The target is a DUF192 domain-containing protein from Chloroflexota. Its binding site is rich in aromatic side chains and spans a helical patch and neighbouring loops.

Target sequence: MQVYNLTRRCVLIQQAQLAATFWQRFRGLMGVRTLPDGAGLILVGDKSIHTFFMRFPIDVVYVDEARVVIRTDHRMKPYRIGPFVQAAAYVLEMPAGTIARTGTLPGDRLEFREQPDN

Starting minibinder, 71 residues: YMEEFERIKKENPGASMHDMTAFAAILAAREPGLSPELKKDIAEQAERLVKSGLAPNPKVIEELAKLLAEN

A model of the two together, with the target as the first chain:
């Protein structure tokens, strides 16, 4: 699945995986060695994250039900508990530096696009 | 790690995502490869998380108390 930033007219995440089950959402990126540019994770229905047992920092984007960005966190370190964002319906995890590179800001409108790819 | 968390959830079937995050923090605070400063920070995060919960799982409270007594 692709995450496109309509406001900035750029791709935020080229190939996002969905984490919808309890265990998928809890696990997140635990134990993952690397997250390549353009890869990412969509946590469906979460309002927070944690980074316990992660190996690298990530950028985090909180998105409401309308797919509008409500919060961005740059370079969140491993072994942290993220903020509770009451309005969030999705939490996006991506390589560190992605938010800055795309210019993604609170208020930006996103689109989740089905992609014919692995 | 996930095998351990699956066992914890099975033993505590009412554990919420909040409870499981607290268990993760408690386990992480005991990780032998982390600096003492990071372990202390993780323990403080775990304490704040548990105190923010409306009805923490009793096992979480027990394990947090043991962790804090160790520090």
């Amino acid at each position: 699945m692709q995450v496109y930033n309509l406001t900035r007219r750029c791709v935020l995440i080229q190939q996002a995986q969905l984490a919808a089950t309890f265990w998928q959402r809890f696990r997140g990126l635990m134990g993952v060695r690397t997250l390549p540019d353009g890869a990412g994770l969509i946590l469906v229905g979460d309002k927070s994250i944690h980074t316990f047992f992660m190996r690298f920092p990530i950028d985090v984007v909180y998105v409401d039900e309308a797919r509008v960005v409500i919060r961005t966190d740059h370079r969140m370190k491993p072994y942290r508990i993220g903020p509770f964002v009451q309005a969030a319906a999705y939490v996006l995890e991506m390589p560190a530096g992605t938010i800055a590179r795309t210019g993604t800001l609170p208020g930006d409108r996103l689109e989740f696009r089905e992609q014919p790819d692995n | 790690y996930m095998e351990e968390f699956e066992r914890i959830k099975k033993e505590n079937p009412g554990a919420s995502m909040h409870d499981m995050t607290a268990f993760a923090a408690i386990l992480a605070a005991r990780e032998p490869g982390l600096s003492p400063e990071l372990k202390k920070d993780i323990a403080e995060q775990a304490e704040r998380l548990v105190k923010s919960g409306l009805a923490p799982n009793p096992k979480v409270i027990e394990e947090l108390a043991k962790l804090l007594a160790e520090n």

The target's helical patch presents F22, W23, R25, F26 and R27, and its loops add M30, H50, F52, F53, Y79, R80, I81 and F84. All structures and binding effects here are computed, not measured. Each variant mutates the parent sequence, meaning the best binder design so far.

## Variant 1: M17P+Q45Y

The binder's M17, in helix 2, rests against target F22, R25 and F26. Its Q45, in helix 3, hydrogen-bonds to the backbone of target Y79 and I81 and touches R80. The variant ranks far worse and is dropped. No reliable pose emerges. Proline may disrupt helix 2, but the two effects cannot be separated here.

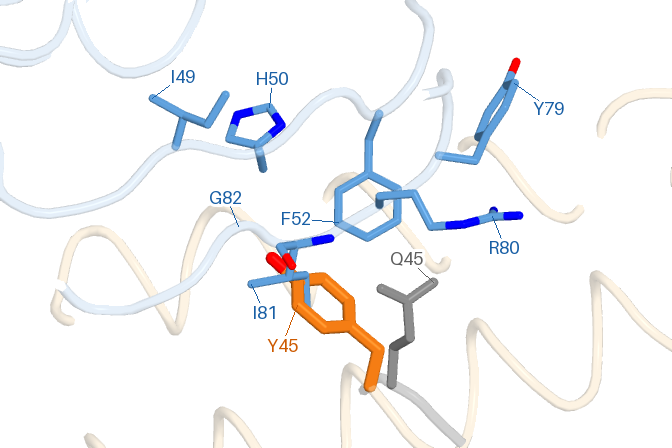
Q45Y laid onto the parent's pose near target F52, Y79, R80 and I81, with the old side chain gray, the new one orange and target residues blue. The close-ups each come from a single predicted structure, whose polar contacts are dashed; the text counts only contacts that most of the models share.

## Variant 2: A15Y

A15, in a binder loop, only grazes target F22. Computed binding goes down, and alanine stays. Tyrosine reaches F22 no better, although the binder's H18 and L54 gain contact with target F84, and its Q45 with target I81. These contacts do not explain the decline.

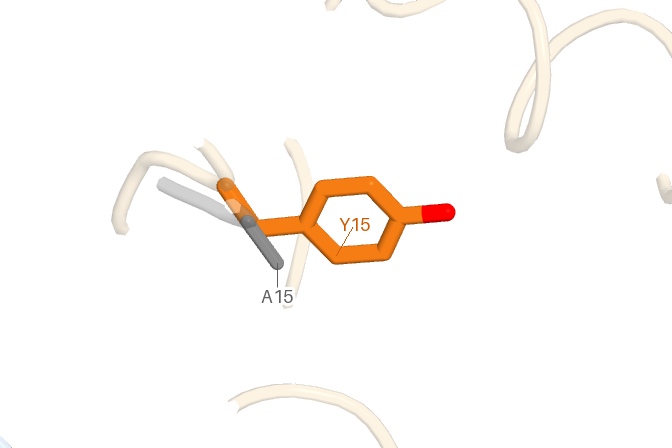
A15Y, with no target residue close enough to draw.

## Variant 3: A25F

The binder's A25, in helix 2, sits against target F52. The variant is a much poorer predicted binder and is discarded. Phenylalanine reaches target H50, F52, Y79, R80 and I81, while the binder's I42 loses F52. The ring probably crowds a closely fitted region, so touching more residues need not mean fitting better.

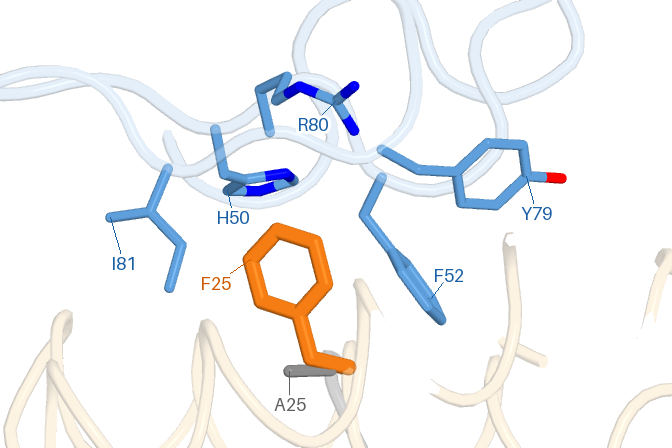
A25F among target H50, F52, Y79, R80 and I81.

## Variant 4: M2W+I8F

In binder helix 1, M2 touches target W23, F26 and R27, while I8 has no persistent target contact. The pair is predicted to improve binding, and both mutations enter the parent sequence.

W2 lies against target R27 and M30, and F8 remains off the interface. The binder's Y1 gains target M30 and its E31 gains target F53, while its E6 loses target W23. A broad indole ring may suit the long arginine and methionine side chains, but F8 could also help from within the binder.

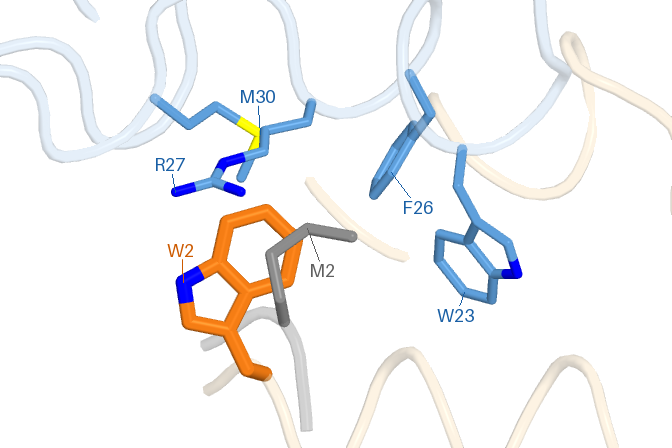
M2W beside target W23, F26, R27 and M30.

## Variant 5: G14D

G14 lies in a binder loop with no lasting target contact. The variant scores above the parent sequence, so D14 is carried forward. Aspartate makes no lasting contact either, leaving the gain unexplained by the interface. An effect on loop shape or overall charge is possible.

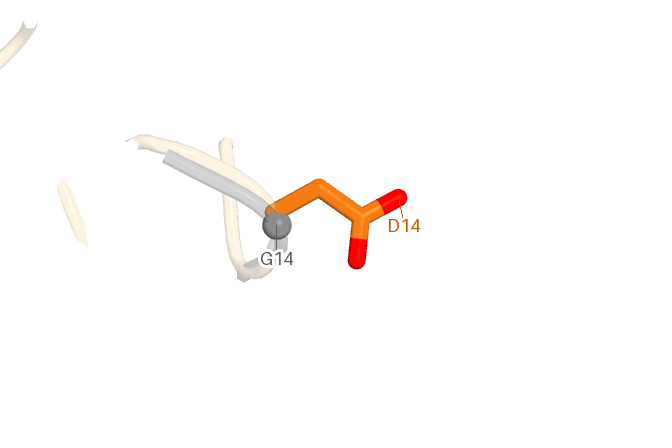
G14D, with no target residue near enough to show.

## Variant 6: M20L+A28F

In binder helix 2, M20 contacts target F22, W23 and F26, and A28 contacts target F53 and Y79. Computed binding goes down sharply, and neither mutation is kept. The binder can no longer be placed with confidence. A ring may not fit at position 28, or branched leucine may follow the aromatic patch less well than flexible methionine.

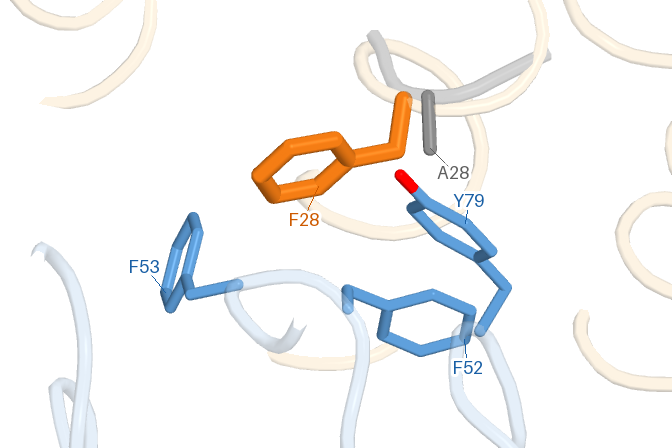
A28F with target F52, F53 and Y79.

## Variant 7: W2Q+M20Y

The binder's W2 covers target R27 and M30, and its M20 meets target F22, W23 and F26. This variant scores far below the parent sequence, which stays.

Q2 has no stable target contact, whereas Y20 keeps methionine's partners. The binder's K9 loses target F22, and its Q45 loses target R80. Removing the indole surface and adding a rigid ring at position 20 could both contribute.

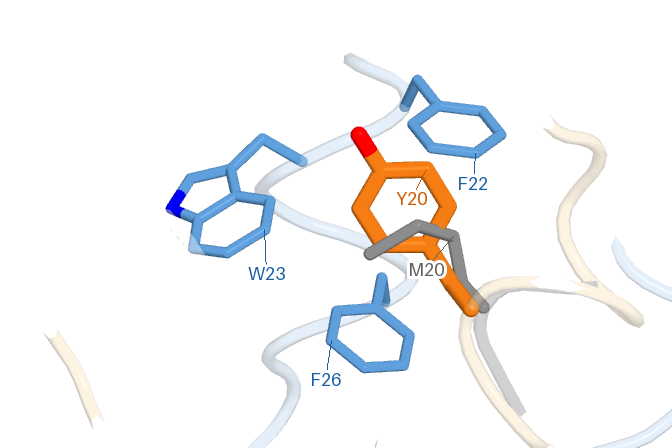
M20Y against target F22, W23 and F26.

## Variant 8: F5L+D41N

F5, in binder helix 1, nestles among target W23, F26, M30 and F53. D41, in helix 3, forms a salt bridge with target R80. The variant ranks about the same, so the parent sequence is retained.

L5 keeps only target F26, and neutral N41 just brushes R80. Meanwhile, the binder's E6 gains target W23 and its T21 gains target F52. These contacts may compensate, or the ring and salt bridge may matter less than they appear to.

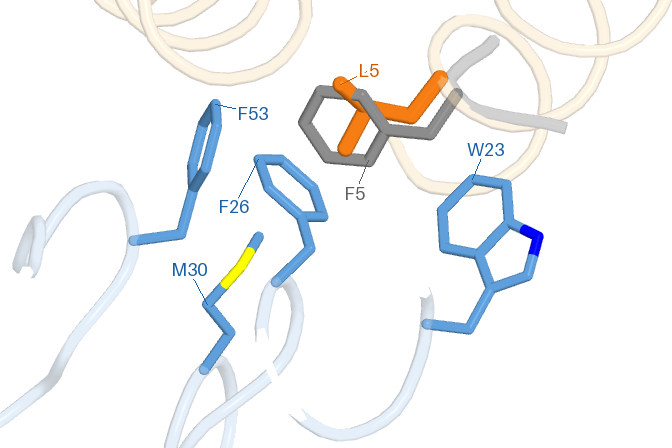
F5L near target W23, F26, M30 and F53.

## Variant 9: Y1P+H18N

The binder's N-terminal Y1 touches target M30 and F53, and its H18, in helix 2, touches target F84. The result is a better predicted binder and becomes the parent sequence.

P1 retains only target F53, and N18 has no regular target partner, so the contacts do not account for the gain. Proline is often comfortable just ahead of a helix, but neither mutation can be credited alone.

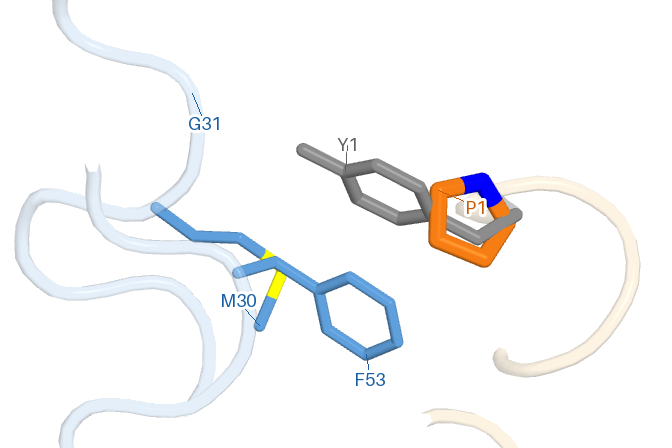
Y1P beside target M30, G31 and F53.

## Variant 10: K9M+A24F

K9, in binder helix 1, lies along target F22 and W23. A24, in helix 2, faces target F26 and F52. The pair is predicted to impair binding severely and is dropped.

M9 keeps lysine's partners. F24 additionally reaches target M30, H50 and F53, while the binder's F5 loses M30 and F53 and its M17 loses target R25. The new ring seems to compete for space that F5 already fills.

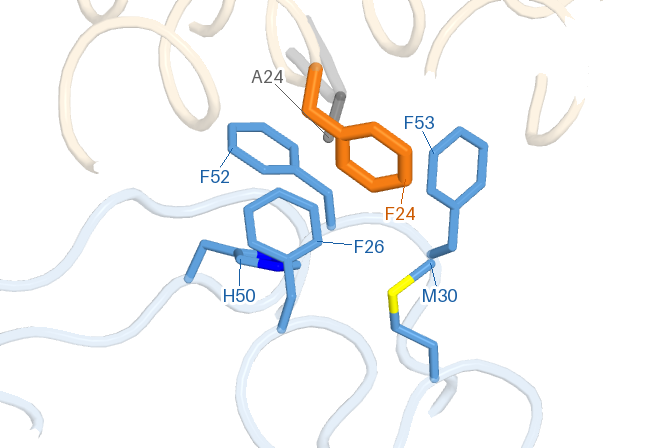
A24F among target F26, M30, H50, F52 and F53.

## Variant 11: K9E+I42V

The binder's K9 contacts target F22 and W23, and its I42, in helix 3, contacts target F52 and Y79. The variant ranks worse and is set aside.

E9 keeps only W23, and V42 only F52. The binder's Q45 loses target R80, though its L27 gains target F53. Both replacements are shorter and probably cover the aromatic rings less well. The charge reversal may also matter.

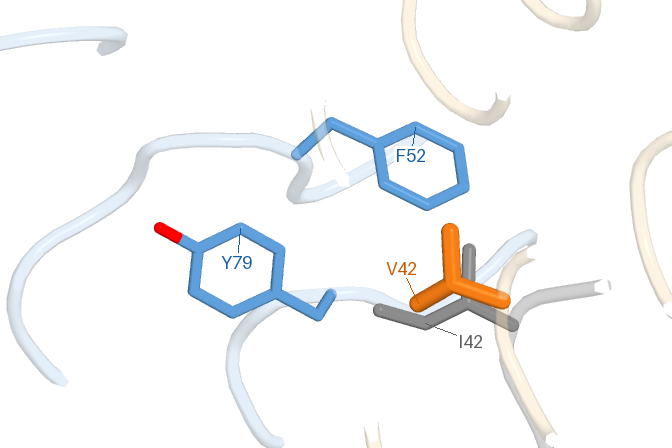
I42V next to target F52 and Y79.

## Variant 12: M20Y+L49M

The binder's M20 sits on target F22, W23 and F26, and its L49, in helix 3, on target I81. This is a poorer predicted binder, leaving the parent sequence unchanged.

Y20 keeps the same partners, but M49 hardly reaches I81. The binder's K9 loses target F22, its T21 loses target H50, and its D41 loses the salt bridge, while its L27 gains target F53. Both M20Y variants lose the K9 contact with F22, suggesting that tyrosine disturbs its neighbours, although neither isolates it.

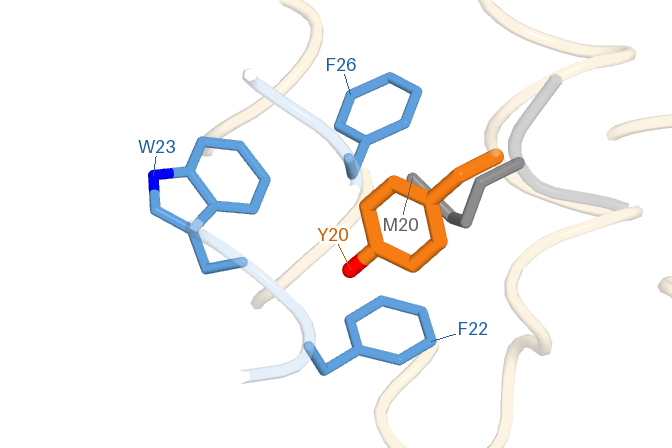
M20Y with target F22, W23 and F26.

## Variant 13: F5P+A25R

The binder's F5 spans target W23, F26, M30 and F53, and its A25 touches target F52. The variant ranks far worse and is not kept. There is no dependable pose to inspect. Proline may distort helix 1, and arginine brings bulk and charge to a snug, nonpolar position.

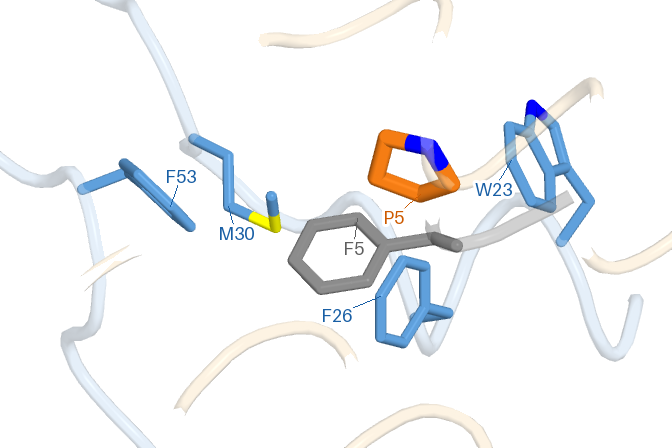
F5P with target W23, F26, M30 and F53.

## Variant 14: Q45Y

The binder's Q45 hydrogen-bonds to the backbone of target Y79 and I81 and leans on R80 and I81. Computed binding goes down, so glutamine stays.

Y45 contacts target F52 and I81 without those hydrogen bonds. Other contacts shift too: for example, the binder's A24 loses target F52, while its L38 gains target R80. Ring packing apparently cannot replace an amide matched to the target's backbone. The decline is milder than in variant 1, hinting that M17P adds harm there, although the parent sequences differ.

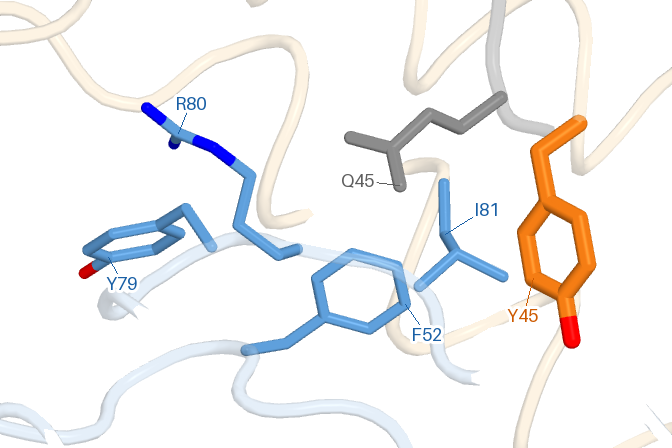
Q45Y beside target F52, Y79, R80 and I81.

## Variant 15: A25M+Q45D

The binder's A25 meets target F52, while its Q45 bonds to the backbone of target Y79 and I81. The variant scores below the parent sequence and is dropped.

M25 touches target F52 and I81. D45 keeps the I81 hydrogen bond, loses the one to Y79 and forms a salt bridge with target R80. The binder's D41 also pairs with target K77, and its R48 bonds to the I81 backbone. However, its I42 loses target F52 and Y79, and its L34 loses Y79. The new polar contacts may not repay the lost packing. As with A25F, bulk at position 25 seems to displace I42.

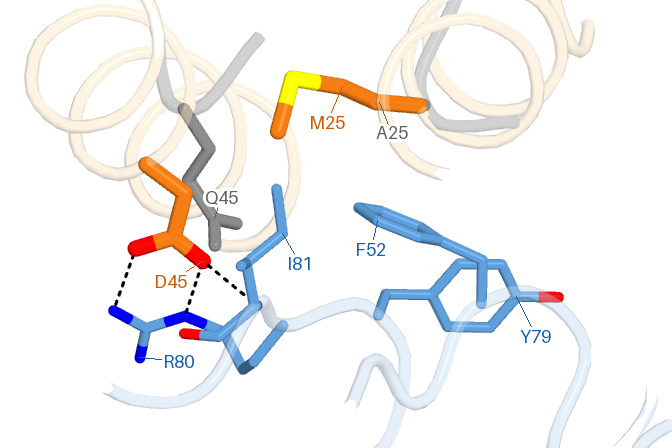
A25M+Q45D near target F52, Y79, R80 and I81.

## Variant 16: W2I+A24L

In the current parent sequence, W2 touches target W23, F26, R27 and M30, and A24 touches target F26 and F52. The mutations are predicted to impair binding greatly, and neither is retained.

I2 has no sustained target contact. L24 reaches the same target residues as F24 in variant 10, with the same losses at the binder's F5 and M17. This repeated pattern suggests crowding at position 24, though losing tryptophan may also be costly.

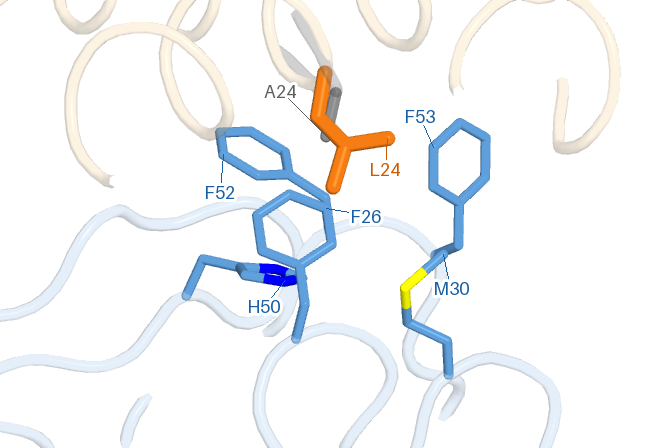
A24L among target F26, M30, H50, F52 and F53.

## Variant 17: F5G+T21I

The binder's F5 contacts target W23, F26, M30 and F53, and its T21, in helix 2, contacts target H50 and I81. The variant scores far below the parent sequence and is discarded.

I21 keeps threonine's partners, but G5 only skims target W23, and the binder's W2 loses target M30. Unlike the leucine in variant 8, glycine offers no hydrophobic side chain and tends to destabilize helices. It is the likelier cause, although T21I may contribute.

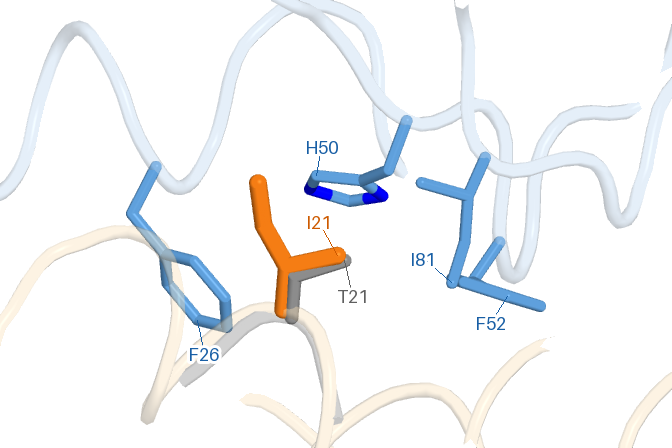
T21I near target F26, H50, F52 and I81.

## Final design

The best design is variant 9, which carries Y1P+M2W+I8F+G14D+H18N. It ranks far better than the starting design, and its interface is predicted with confidence.

Final sequence: PWEEFERFKKENPDASMNDMTAFAAILAAREPGLSPELKKDIAEQAERLVKSGLAPNPKVIEELAKLLAEN

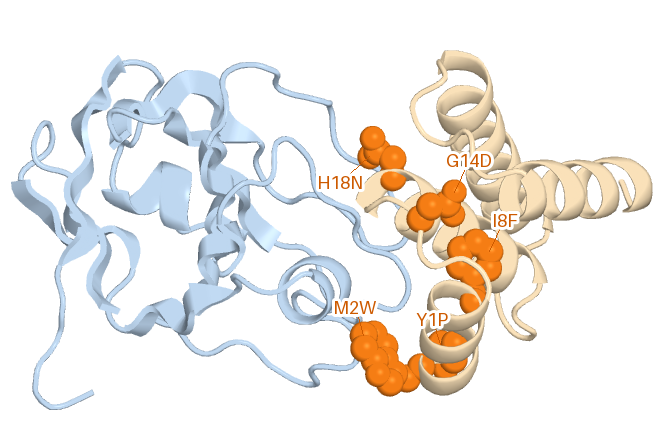
The final complex, with the target pale blue, the binder pale orange and side chains that differ from the start as orange spheres.

## What this target wants

At the target's helical patch and nearby M30 and F53, the predictions favor broad nonpolar cover from binder W2, F5, M17, M20 and the long side chain of K9. Tryptophan at position 2 and flexible methionine at 20 fare best, though the evidence comes from paired mutations. Position 5 appears to need a hydrophobic side chain, with leucine tolerated alongside D41N.

Around target F52, the predictions favor small residues at binder positions 24, 25 and 28. Every variant that enlarges one of these alanines ranks worse, although only A25F is tested alone. Along target Y79 to I81, they favor Q45 for backbone hydrogen bonds, flanked by hydrophobic L34, L38, I42 and L49. The binder's D41 salt bridge may be dispensable.

At and beyond the interface's edge, the predictions support keeping binder P1, F8, D14 and N18, with only D14 shown to help by itself. They argue against proline or glycine at the helical contact positions tested, and against extra bulk that gains contacts by displacing well-fitted neighbours.